# Side-chain variants of a minibinder against an iron-sulfur cluster carrier protein

The site on this iron-sulfur cluster carrier protein poses a problem of mixed chemistry. Aliphatic, aromatic and methionine side chains lie beside acidic and polar groups, and much of the surface is built from loops. A binder has to cover nonpolar area while compensating any polar groups that it takes away from water. The binder considered here is a helical miniprotein of 67 residues.

Target sequence: MSDTSCTHDCNSCGESCTSRQEGPKSFLEPLNPASTVKKVIGIVSGKGGVGKSLVTTMMAVRMNAKGYKTAILDADITGPSIPKAFGITDSGVGMTPNGLMIPATTSTGIEVMSANLVLDNETDPVIWRGPVIAGAVKQFWQEALWENVDYMFVDMPPGTGDVPLTVFQSLPVDGILIVTSPQELVSMIVAKAVNMAKKMNIPILGLVENMSYLNCPGCGTKIHVFGESHIDEVAGIHDLPILARIPIDPNIAAAVDSGTVEYLESPWLDEAVLAAEKA

Starting binder sequence: GLERFFRIAERFIRRRAAGASPELRAEFFRILADIRAEAEREGLTDEQVMRKLLRLIFYTRYELKRQ

This is the structural model for those sequences.
């Protein structure tokens, strides 16, 4: 520690250790030596507003409930606040003496890192676009202390363009889940996600359809409020399983709003959890 | 560009540290100025500057929590 402009008061210890300038170039960003992450699952959508953050949250809750050490890396700051869903109202982030960022920890032990834990909610979301988001994700991956994590779920930036591609290039993603809703052009979104995953040589675990149906409160009949989707046809074309059909359910919204998602029952996610476990 | 990253960090410090001691606020702004000077002197990339600014933001929250 000889550079006073980057010193301990700025807490930037992890930056100076190595440069990833090796012969055959790897785009993967190295973890700091104090961290361990065994599996990384990306949660992808074609656009915002489809429930990608809910899927990320509940996958982590379910994996943690199975006894795995679980983490969330929130790369989509424009979506619903993942820390709020866990009831992290005062930022629990910290720093180690050697300058690694300590993620917040949920009541059941899930480690969470998100720009929402660092910046005010009123921060201009336009500033956190594209390259800024990708850079922040790299930094959270490299410079946070991930304590013996078995499964990390990454709430990817929305879309299938350059920003999520940059994040995929930087993280050792072992598989992805594609989140859609009946309101979307599922065929175009899935095709773009397949093309992106092919470019990165990343397996697609399957599809998750959020807001798929509502159970009629009177008779239990499933009602497709947003109309029939083409997800079955598109899944067949790409030979991808449909791993979840998530209902429209006020209890889900209530749990998110009250910060109690760790206690929310989510049997509709069983197949997605099994797929991620086997990734 | 780089200037918007500095504006984000400056706005954050002004909002969050408004109730902090003048000495602590001065320290946060001194570090911000040092990062800017280093960025100009060393020709730091956008990524390098953003990493330093995010670390300053973390440091700010950590120090304010300890008050």
């Amino acid at each position: 520690m000889s550079d006073t402009s980057c010193t301990h008061d700025c807490n930037s210890c992890g930056e100076s250790c190595t440069s990833r300038q090796e012969g055959p170039k790897s785009f993967l960003e190295p973890l700091n030596p104090a961290s361990t992450v065994k599996k990384v699952i990306g949660i992808v959508s074609g656009k915002g507003g489809v429930g990608k953050s809910l899927v990320t949250t509940m996958m982590a809750v379910r994996m943690n409930a199975k006894g795995y050490k679980t983490a969330i890396l929130d790369a989509d700051i424009t979506g619903p606040s993942i820390p709020k869903a866990f009831g992290i109202t005062d930022s629990g982030v910290g720093m180690t003496p050697n300058g690694l960022m300590i993620p917040a920890t949920t009541s059941t032990g899930i480690e969470v890192m998100s720009a929402n834990l660092v910046l005010d909610n009123e921060t201009d979301p336009v500033i956190w676009r594209g390259p800024v988001i990708a850079g922040a994700v790299k930094q959270f991956w490299q410079e946070a202390l991930w304590e013996n994590v078995d499964y990390m779920f990454v709430d990817m930036p929305p879309g299938t363009g350059d920003v999520p591609l940059t994040v995929f290039q930087s993280l050792p993603v072992d598989g992805i889940l594609i989140v859609t809703s009946p309101q979307e052009l599922v065929s175009m979104i899935v095709a773009k996600a397949v093309n992106m995953a092919k470019k990165m040589n990343i397996p697609i675990l399957g599809l998750v359809e959020n807001m798929s149906y509502l159970n009629c409160p009177g008779c239990g009949t499933k009602i497709h409020v947003f109309g029939e989707s083409h997800i079955d046809e598109v899944a067949g074309i790409h030979d991808l399983p449909i791993l979840a059909r998530i209902p429209i359910d006020p209890n889900i919204a209530a749990a998110v709003d009250s910060g109690t998602v760790e206690y929310l029952e989510s049997p509709w996610l069983d197949e997605a959890v099994l797929a991620a476990e086997k990734a | 560009g780089l200037e918007r990253f500095f504006r984000i960090a400056e706005r954050f410090i002004r909002r969050r540290a408004a109730g902090a001691s003048p000495e602590l606020r001065a320290e946060f702004f001194r570090i911000l100025a040092d990062i800017r000077a280093e960025a100009e002197r060393e020709g730091l990339t956008d990524e390098q500057v953003m990493r330093k600014l995010l670390r300053l933001i973390f440091y700010t929250r950590y120090e304010l929590k300890r008050q």

All structures and outcomes described here are model predictions, and none comes from an experiment.

The starting design faces the target with helices 1 and 3. Each variant is made from the baseline, meaning the best design up to that point, and is compared with it. Residues cited with numbers up to 67 belong to the binder, and those with higher numbers belong to the target.

1. With M50->T in helix 3, the modelled interaction gets weaker. In the baseline, M50 lies against G135 and A136 on a target helix. Threonine is shorter, branched near the backbone and partly polar, so it probably covers these small residues less well than a flexible methionine does. The variant cannot be placed reliably on the target, which leaves its contacts unknown, and M50 stays.

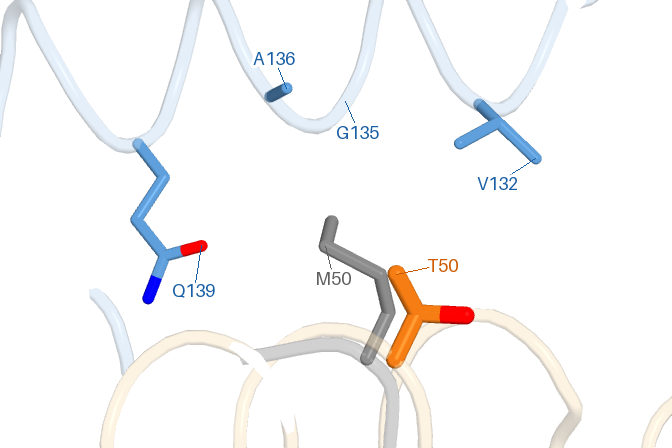
M50->T near target V132, G135, A136 and Q139, with the old side chain in gray, the new one in orange and target residues in blue. Dashes in these pictures mark polar contacts in a single prediction; some don't hold up in repeat predictions, and the text doesn't count them.

2. The combination of R16->V in helix 1 with R55->A and F58->V in helix 3 comes out behind in the prediction. Beforehand, R16 and R55 form salt bridges with target D120 and E143, respectively, while F58 sits among V93, M95, M101, M113, V118 and F140. The edits remove both charges and the aromatic ring, and no dependable binding geometry emerges. Any of these losses could contribute, and none of the edits is kept.

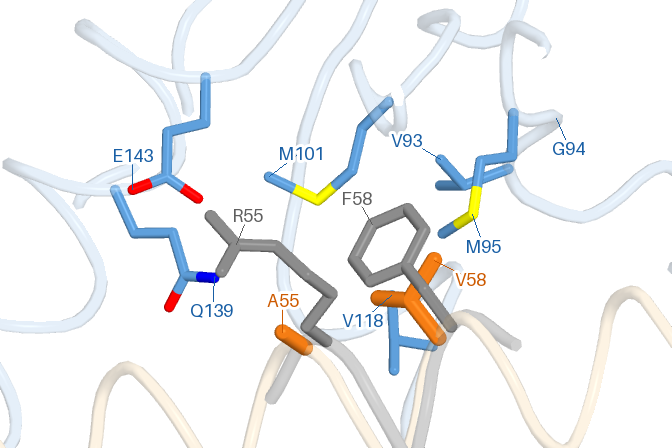
F58->V and R55->A, shown with target residues including V93, M95, M101, V118 and E143.

3. K65->T, near the end of helix 3, is predicted to be tolerated. The lysine donates a hydrogen bond to the backbone of target V93, whereas the threonine only grazes D90. A bond made by a flexible side chain near a chain end may be worth little, since water can readily take its place. With no advantage from the edit, the baseline keeps K65.

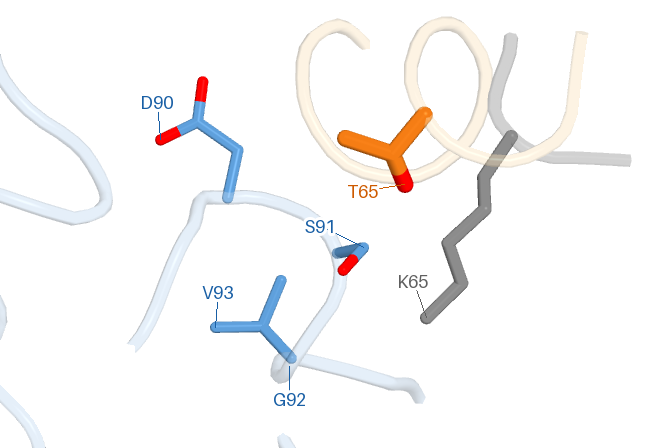
K65->T beside target D90, S91, G92 and V93.

4. R61->G in helix 3 is predicted to be advantageous. The arginine rests on target V118 and hydrogen-bonds to the backbone of L117 and V118, while the glycine makes only marginal contact with V93. The binder shifts, losing the salt bridge from E47 to target K138 and the contact of F58 with V118. These losses do not explain the gain, although removing a bulky side chain may let the helix settle more comfortably. This variant becomes the baseline.

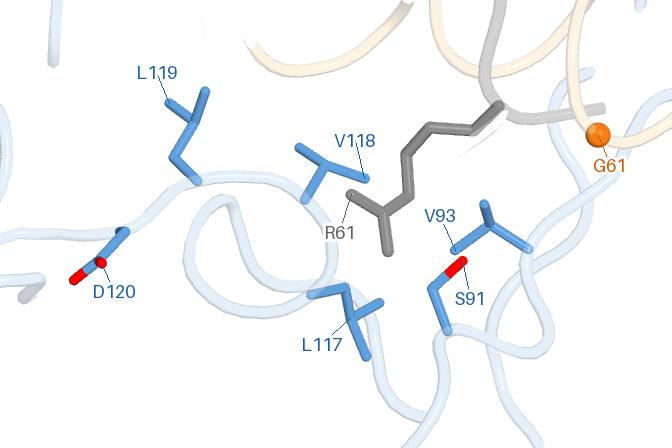
R61->G with target V93, L117, V118 and neighboring residues.

5. The modelled interface deteriorates with R55->L in helix 3. In the current baseline, R55 pairs with target E143 and donates a hydrogen bond to the backbone of G99. Leucine suits a helix but can make neither interaction, and the model finds no trustworthy arrangement for the complex. The position appears to need the reach and positively charged tip of arginine, which is retained.

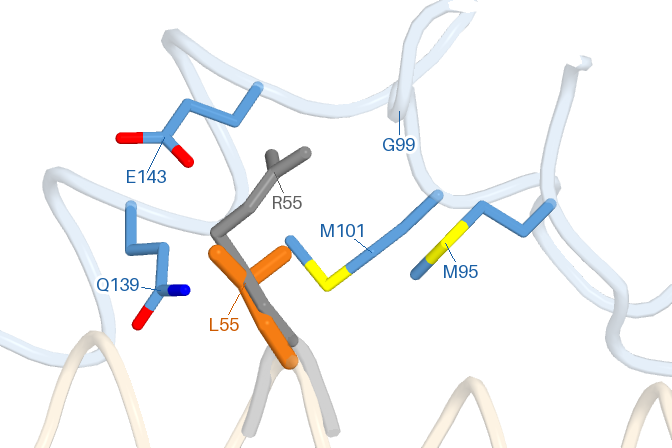
R55->L among target M95, G99, M101, Q139 and E143.

6. L54->R, also in helix 3, comes out behind in the prediction. The leucine fits against target A136, Q139 and F140. The arginine instead touches W128, G135 and A136, with hydrogen bonds to Q139 and the G135 backbone. The binder moves and gains some contacts, including F58 with target M95, but F5 leaves V132, F12 leaves V118 and E47 leaves G135. The added hydrogen bonds probably fail to repay the cost of putting a charge in a largely nonpolar spot. L54 stays.

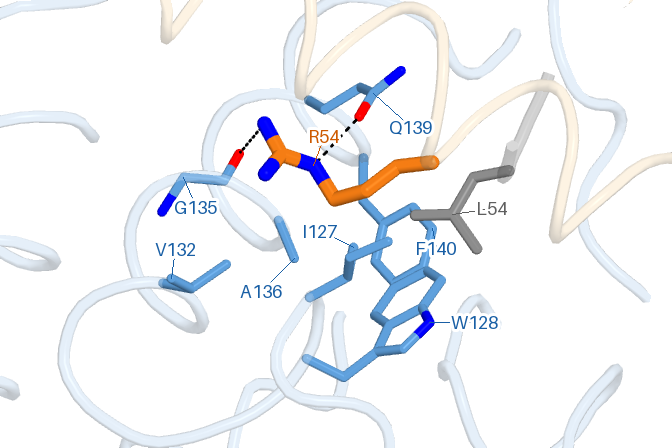
L54->R with target W128, G135, A136, Q139 and F140 among the residues drawn.

7. M50->E is predicted to be severely damaging. In this baseline the helix 3 methionine leans on target V132, and with glutamate the binder has no well-defined placement. A carboxylate is costly to strip of water, and a valine offers it nothing in return. Together with the threonine variant, this suggests that position 50 is poorly suited to polar side chains. The edit is dropped.

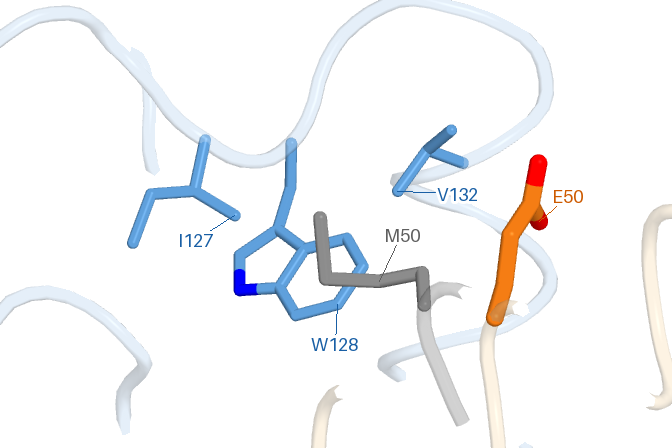
M50->E next to target I127, W128 and V132.

8. With F58->M in helix 3, the modelled interaction gets much weaker. The phenylalanine ring occupies a hydrophobic patch formed by target V93, M101, M113 and F140, but the methionine variant is too uncertain in position for contacts to be assigned. Because methionine is also nonpolar, the patch probably calls for the breadth and rigidity of a ring. That reading is consistent with variant 2, which has valine here alongside other edits. F58 is retained.

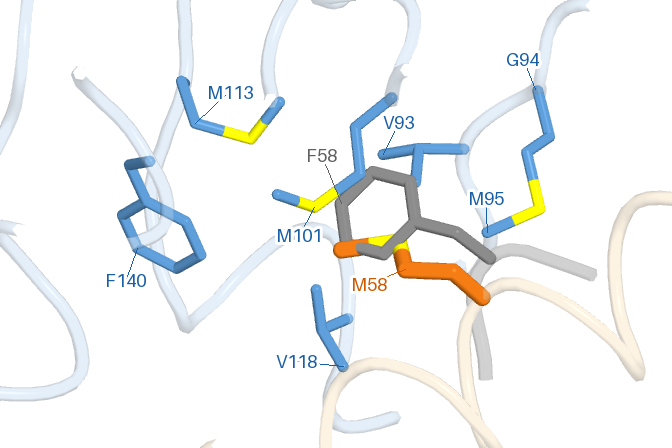
F58->M amid target residues including V93, M101, M113 and F140.

9. With I8->W in helix 1, the modelled interaction gets much stronger. Isoleucine contacts target L119 and I127, whereas tryptophan spreads across V118, T123, I127 and W128. Binder R11 also gains a salt bridge with target D120. The broad indole ring likely covers this mostly nonpolar surface more fully than a compact aliphatic group can. W8 joins G61 in the baseline.

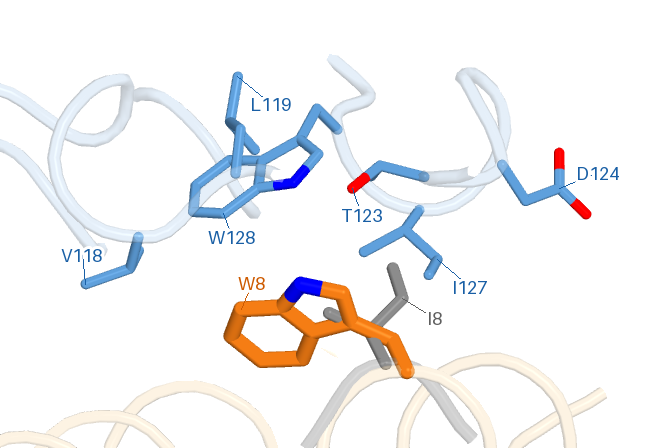
I8->W facing target V118, L119, T123, D124, I127 and W128.

10. When F5->M in helix 1 is combined with M50->V and Y59->M in helix 3, the modelled interface deteriorates sharply. Position 5 keeps target I127 but loses V132, and position 59 retains only a faint contact with M95. V50 still meets W128 and V132, as M50 does, while binder W8 loses V118. Replacing two rings and shortening a third side chain plausibly thins the nonpolar packing, but no single edit can be blamed. The baseline is unchanged.

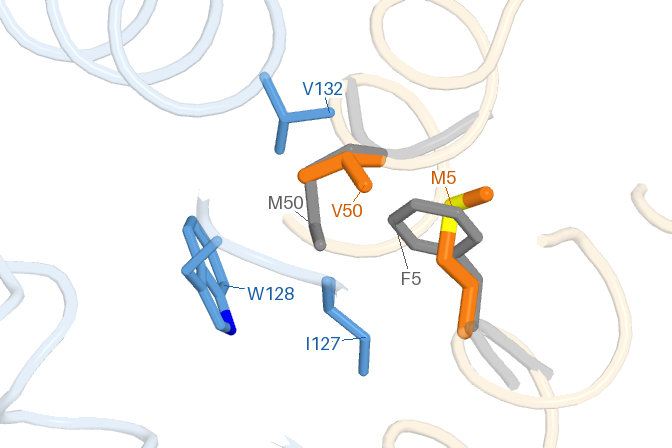
M50->V and F5->M with target I127, W128 and V132.

11. When R4->P in helix 1 is combined with D46->E and Y62->S in helix 3, the modelled interface improves. Position 4 gives up its salt bridge with target D124 and lies against V126 and I127. Proline is often accommodated this close to the start of a helix. Position 46 only skims V132 with either side chain. Position 62 exchanges packing against M95 and P97 for a hydrogen bond to the M95 backbone, and binder R55 replaces Y59 as a contact of M95. The R11 salt bridge to target D120 and the R51 hydrogen bond to Q142 disappear. The benefit cannot be assigned to any one edit, and all three pass into the baseline.

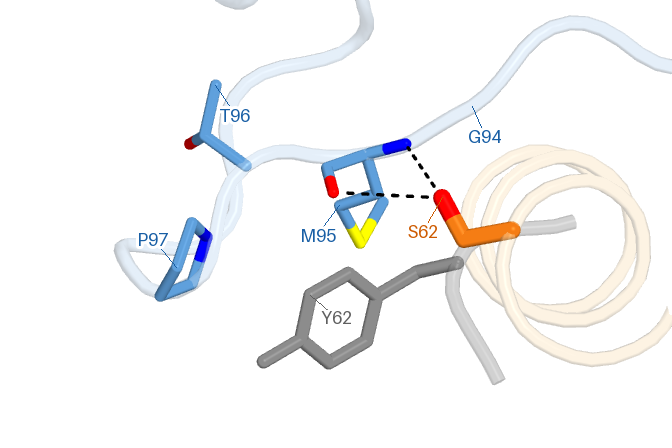
Y62->S alongside target G94, M95, T96 and P97.

12. R51->V in helix 3 is predicted to be damaging. The arginine lies along target Q139, shares a backbone hydrogen bond with it and forms a salt bridge with E143. Valine keeps only the packing against Q139. Elsewhere, P4 and W8 gain some contacts, but W8 loses target W128, L54 loses Q139 and R15 loses its salt bridge with D120. As at position 55, the loss of charge pairing with E143 is a likely cause. R51 stays.

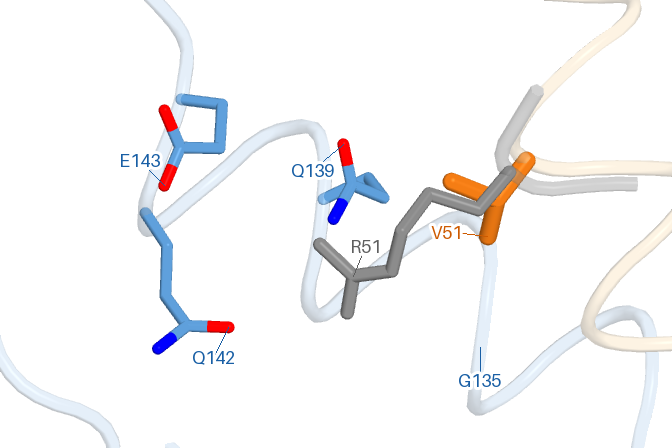
R51->V opposite target G135, Q139, Q142 and E143.

13. A variant carrying P4->E, E27->K and M50->F, one edit in each helix, comes out behind in the prediction. E4 keeps target I127 but loses V126, and position 27 has no persistent target contact before or after. F50 adds A136 to the contacts that methionine makes with W128 and V132. Binder W8 and R51 also gain hydrogen bonds, to the V118 backbone and to Q142 respectively. The contacts do not readily explain the result, and the three effects cannot be separated. None of the edits is carried forward.

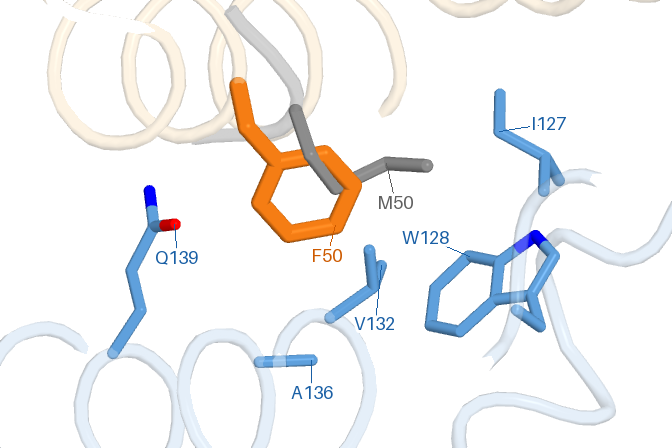
M50->F with target I127, W128, V132, A136 and Q139.

14. R16->T in helix 1 leaves the modelled interaction about the same. Although R16 forms a salt bridge in the starting design, in this baseline it merely brushes target S91 and D120. The threonine makes no lasting contact, while binder R11 pairs with D120 and W8 gains a hydrogen bond to the V118 backbone. Position 16 seems peripheral in this arrangement, and the baseline keeps its arginine.

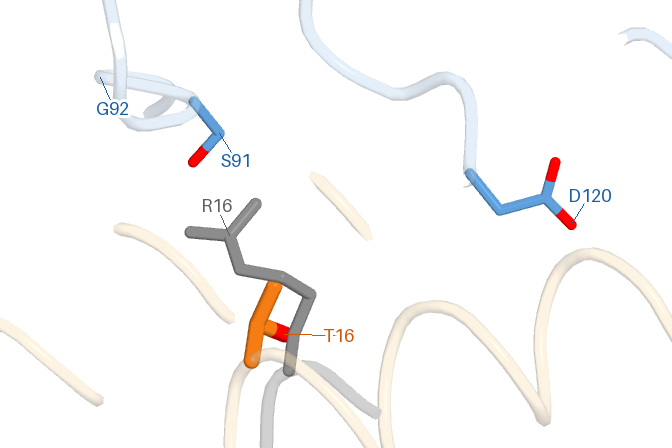
R16->T near target S91, G92 and D120.

15. F12->R in helix 1 comes out level with the baseline in the prediction. Both side chains rest against target V118, and the arginine adds a hydrogen bond to its backbone and a salt bridge with D120. Binder K65 also comes into contact with target G92. The new polar interactions may just offset the loss of the ring and the cost of partly dehydrating a charge. F12 is retained.

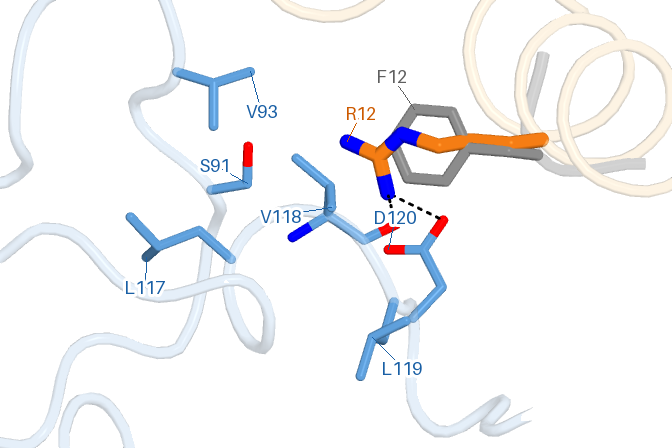
F12->R with target V118, L119, D120 and nearby residues.

16. W8->F is predicted to be tolerated. In the present baseline, this helix 1 tryptophan covers target L119, I127 and W128, and phenylalanine covers V118, L119 and I127. Set beside the large gain on replacing isoleucine, the result suggests that a broad aromatic face matters more than any feature specific to indole. The baseline keeps W8.

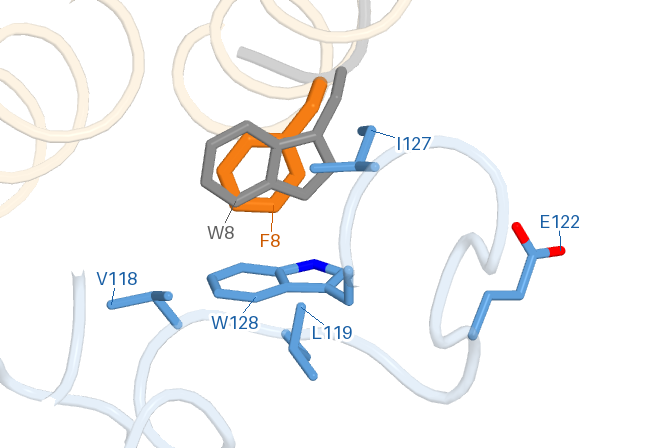
W8->F facing target V118, L119, E122, I127 and W128.

17. With R11->N in helix 1, the modelled interface neither improves nor deteriorates appreciably. The arginine is only in glancing contact with target D124, whereas the asparagine sits against D120 and hydrogen-bonds to D120 and E122. Binder R7 gains a salt bridge with E122 and a contact with T123, and W8 bonds to the V118 backbone. The new polar bonds probably replace similar ones to water, for little net benefit. The edit is not adopted.

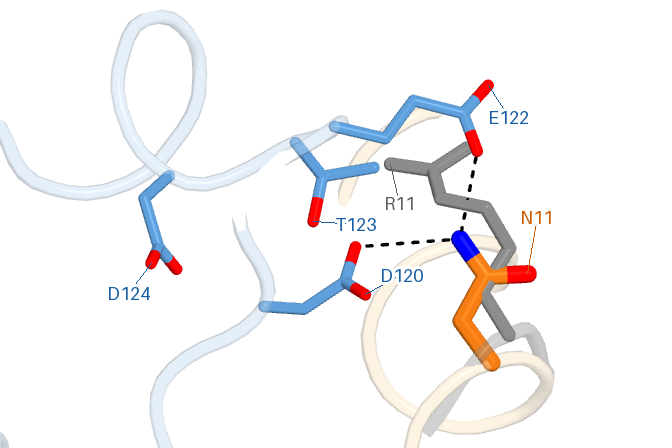
R11->N beside target D120, E122, T123 and D124.

The best design overall is variant 11, which differs from the start by R4->P, I8->W, D46->E, R61->G and Y62->S. It comes out far ahead of the starting design in the prediction, and its interface is modelled with confidence.

Final binder sequence: GLEPFFRWAERFIRRRAAGASPELRAEFFRILADIRAEAEREGLTEEQVMRKLLRLIFYTGSELKRQ

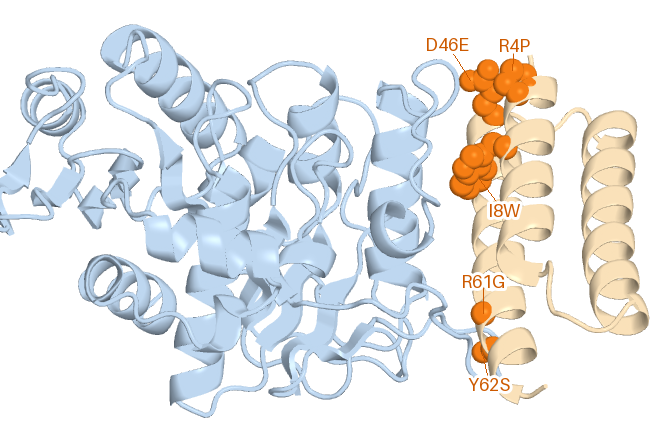
The whole final complex, with the target in pale blue, the binder in pale orange and the side chains that differ from the start as orange spheres.

Against this target, the predictions favor a nonpolar contact surface shared between helices 1 and 3. On helix 1, they favor tryptophan or phenylalanine at position 8, over target L119 and I127, with P4, F5 and F12 covering the adjacent V126, V132 and V118. On helix 3, they favor phenylalanine at 58 for the patch around target M101, M113 and F140, leucine at 54 against A136, and methionine at 50 against W128 and V132. I57 also contacts target V118, although no variant tests it.

Beside this surface, the predictions favor arginines at binder positions 51 and 55, both paired with target E143, and glycine over arginine at 61. P4, E46 and S62 are supported only as a group. Positions 11, 12, 16 and 65 accept the polar replacements tried, and although R15 pairs with target D120 in the final model, further polar contacts near that residue bring no clear predicted gain. The changes to avoid, according to the predictions, are polar or charged side chains at 50 and 54, loss of the ring at 58, and nonpolar replacements for either arginine facing E143.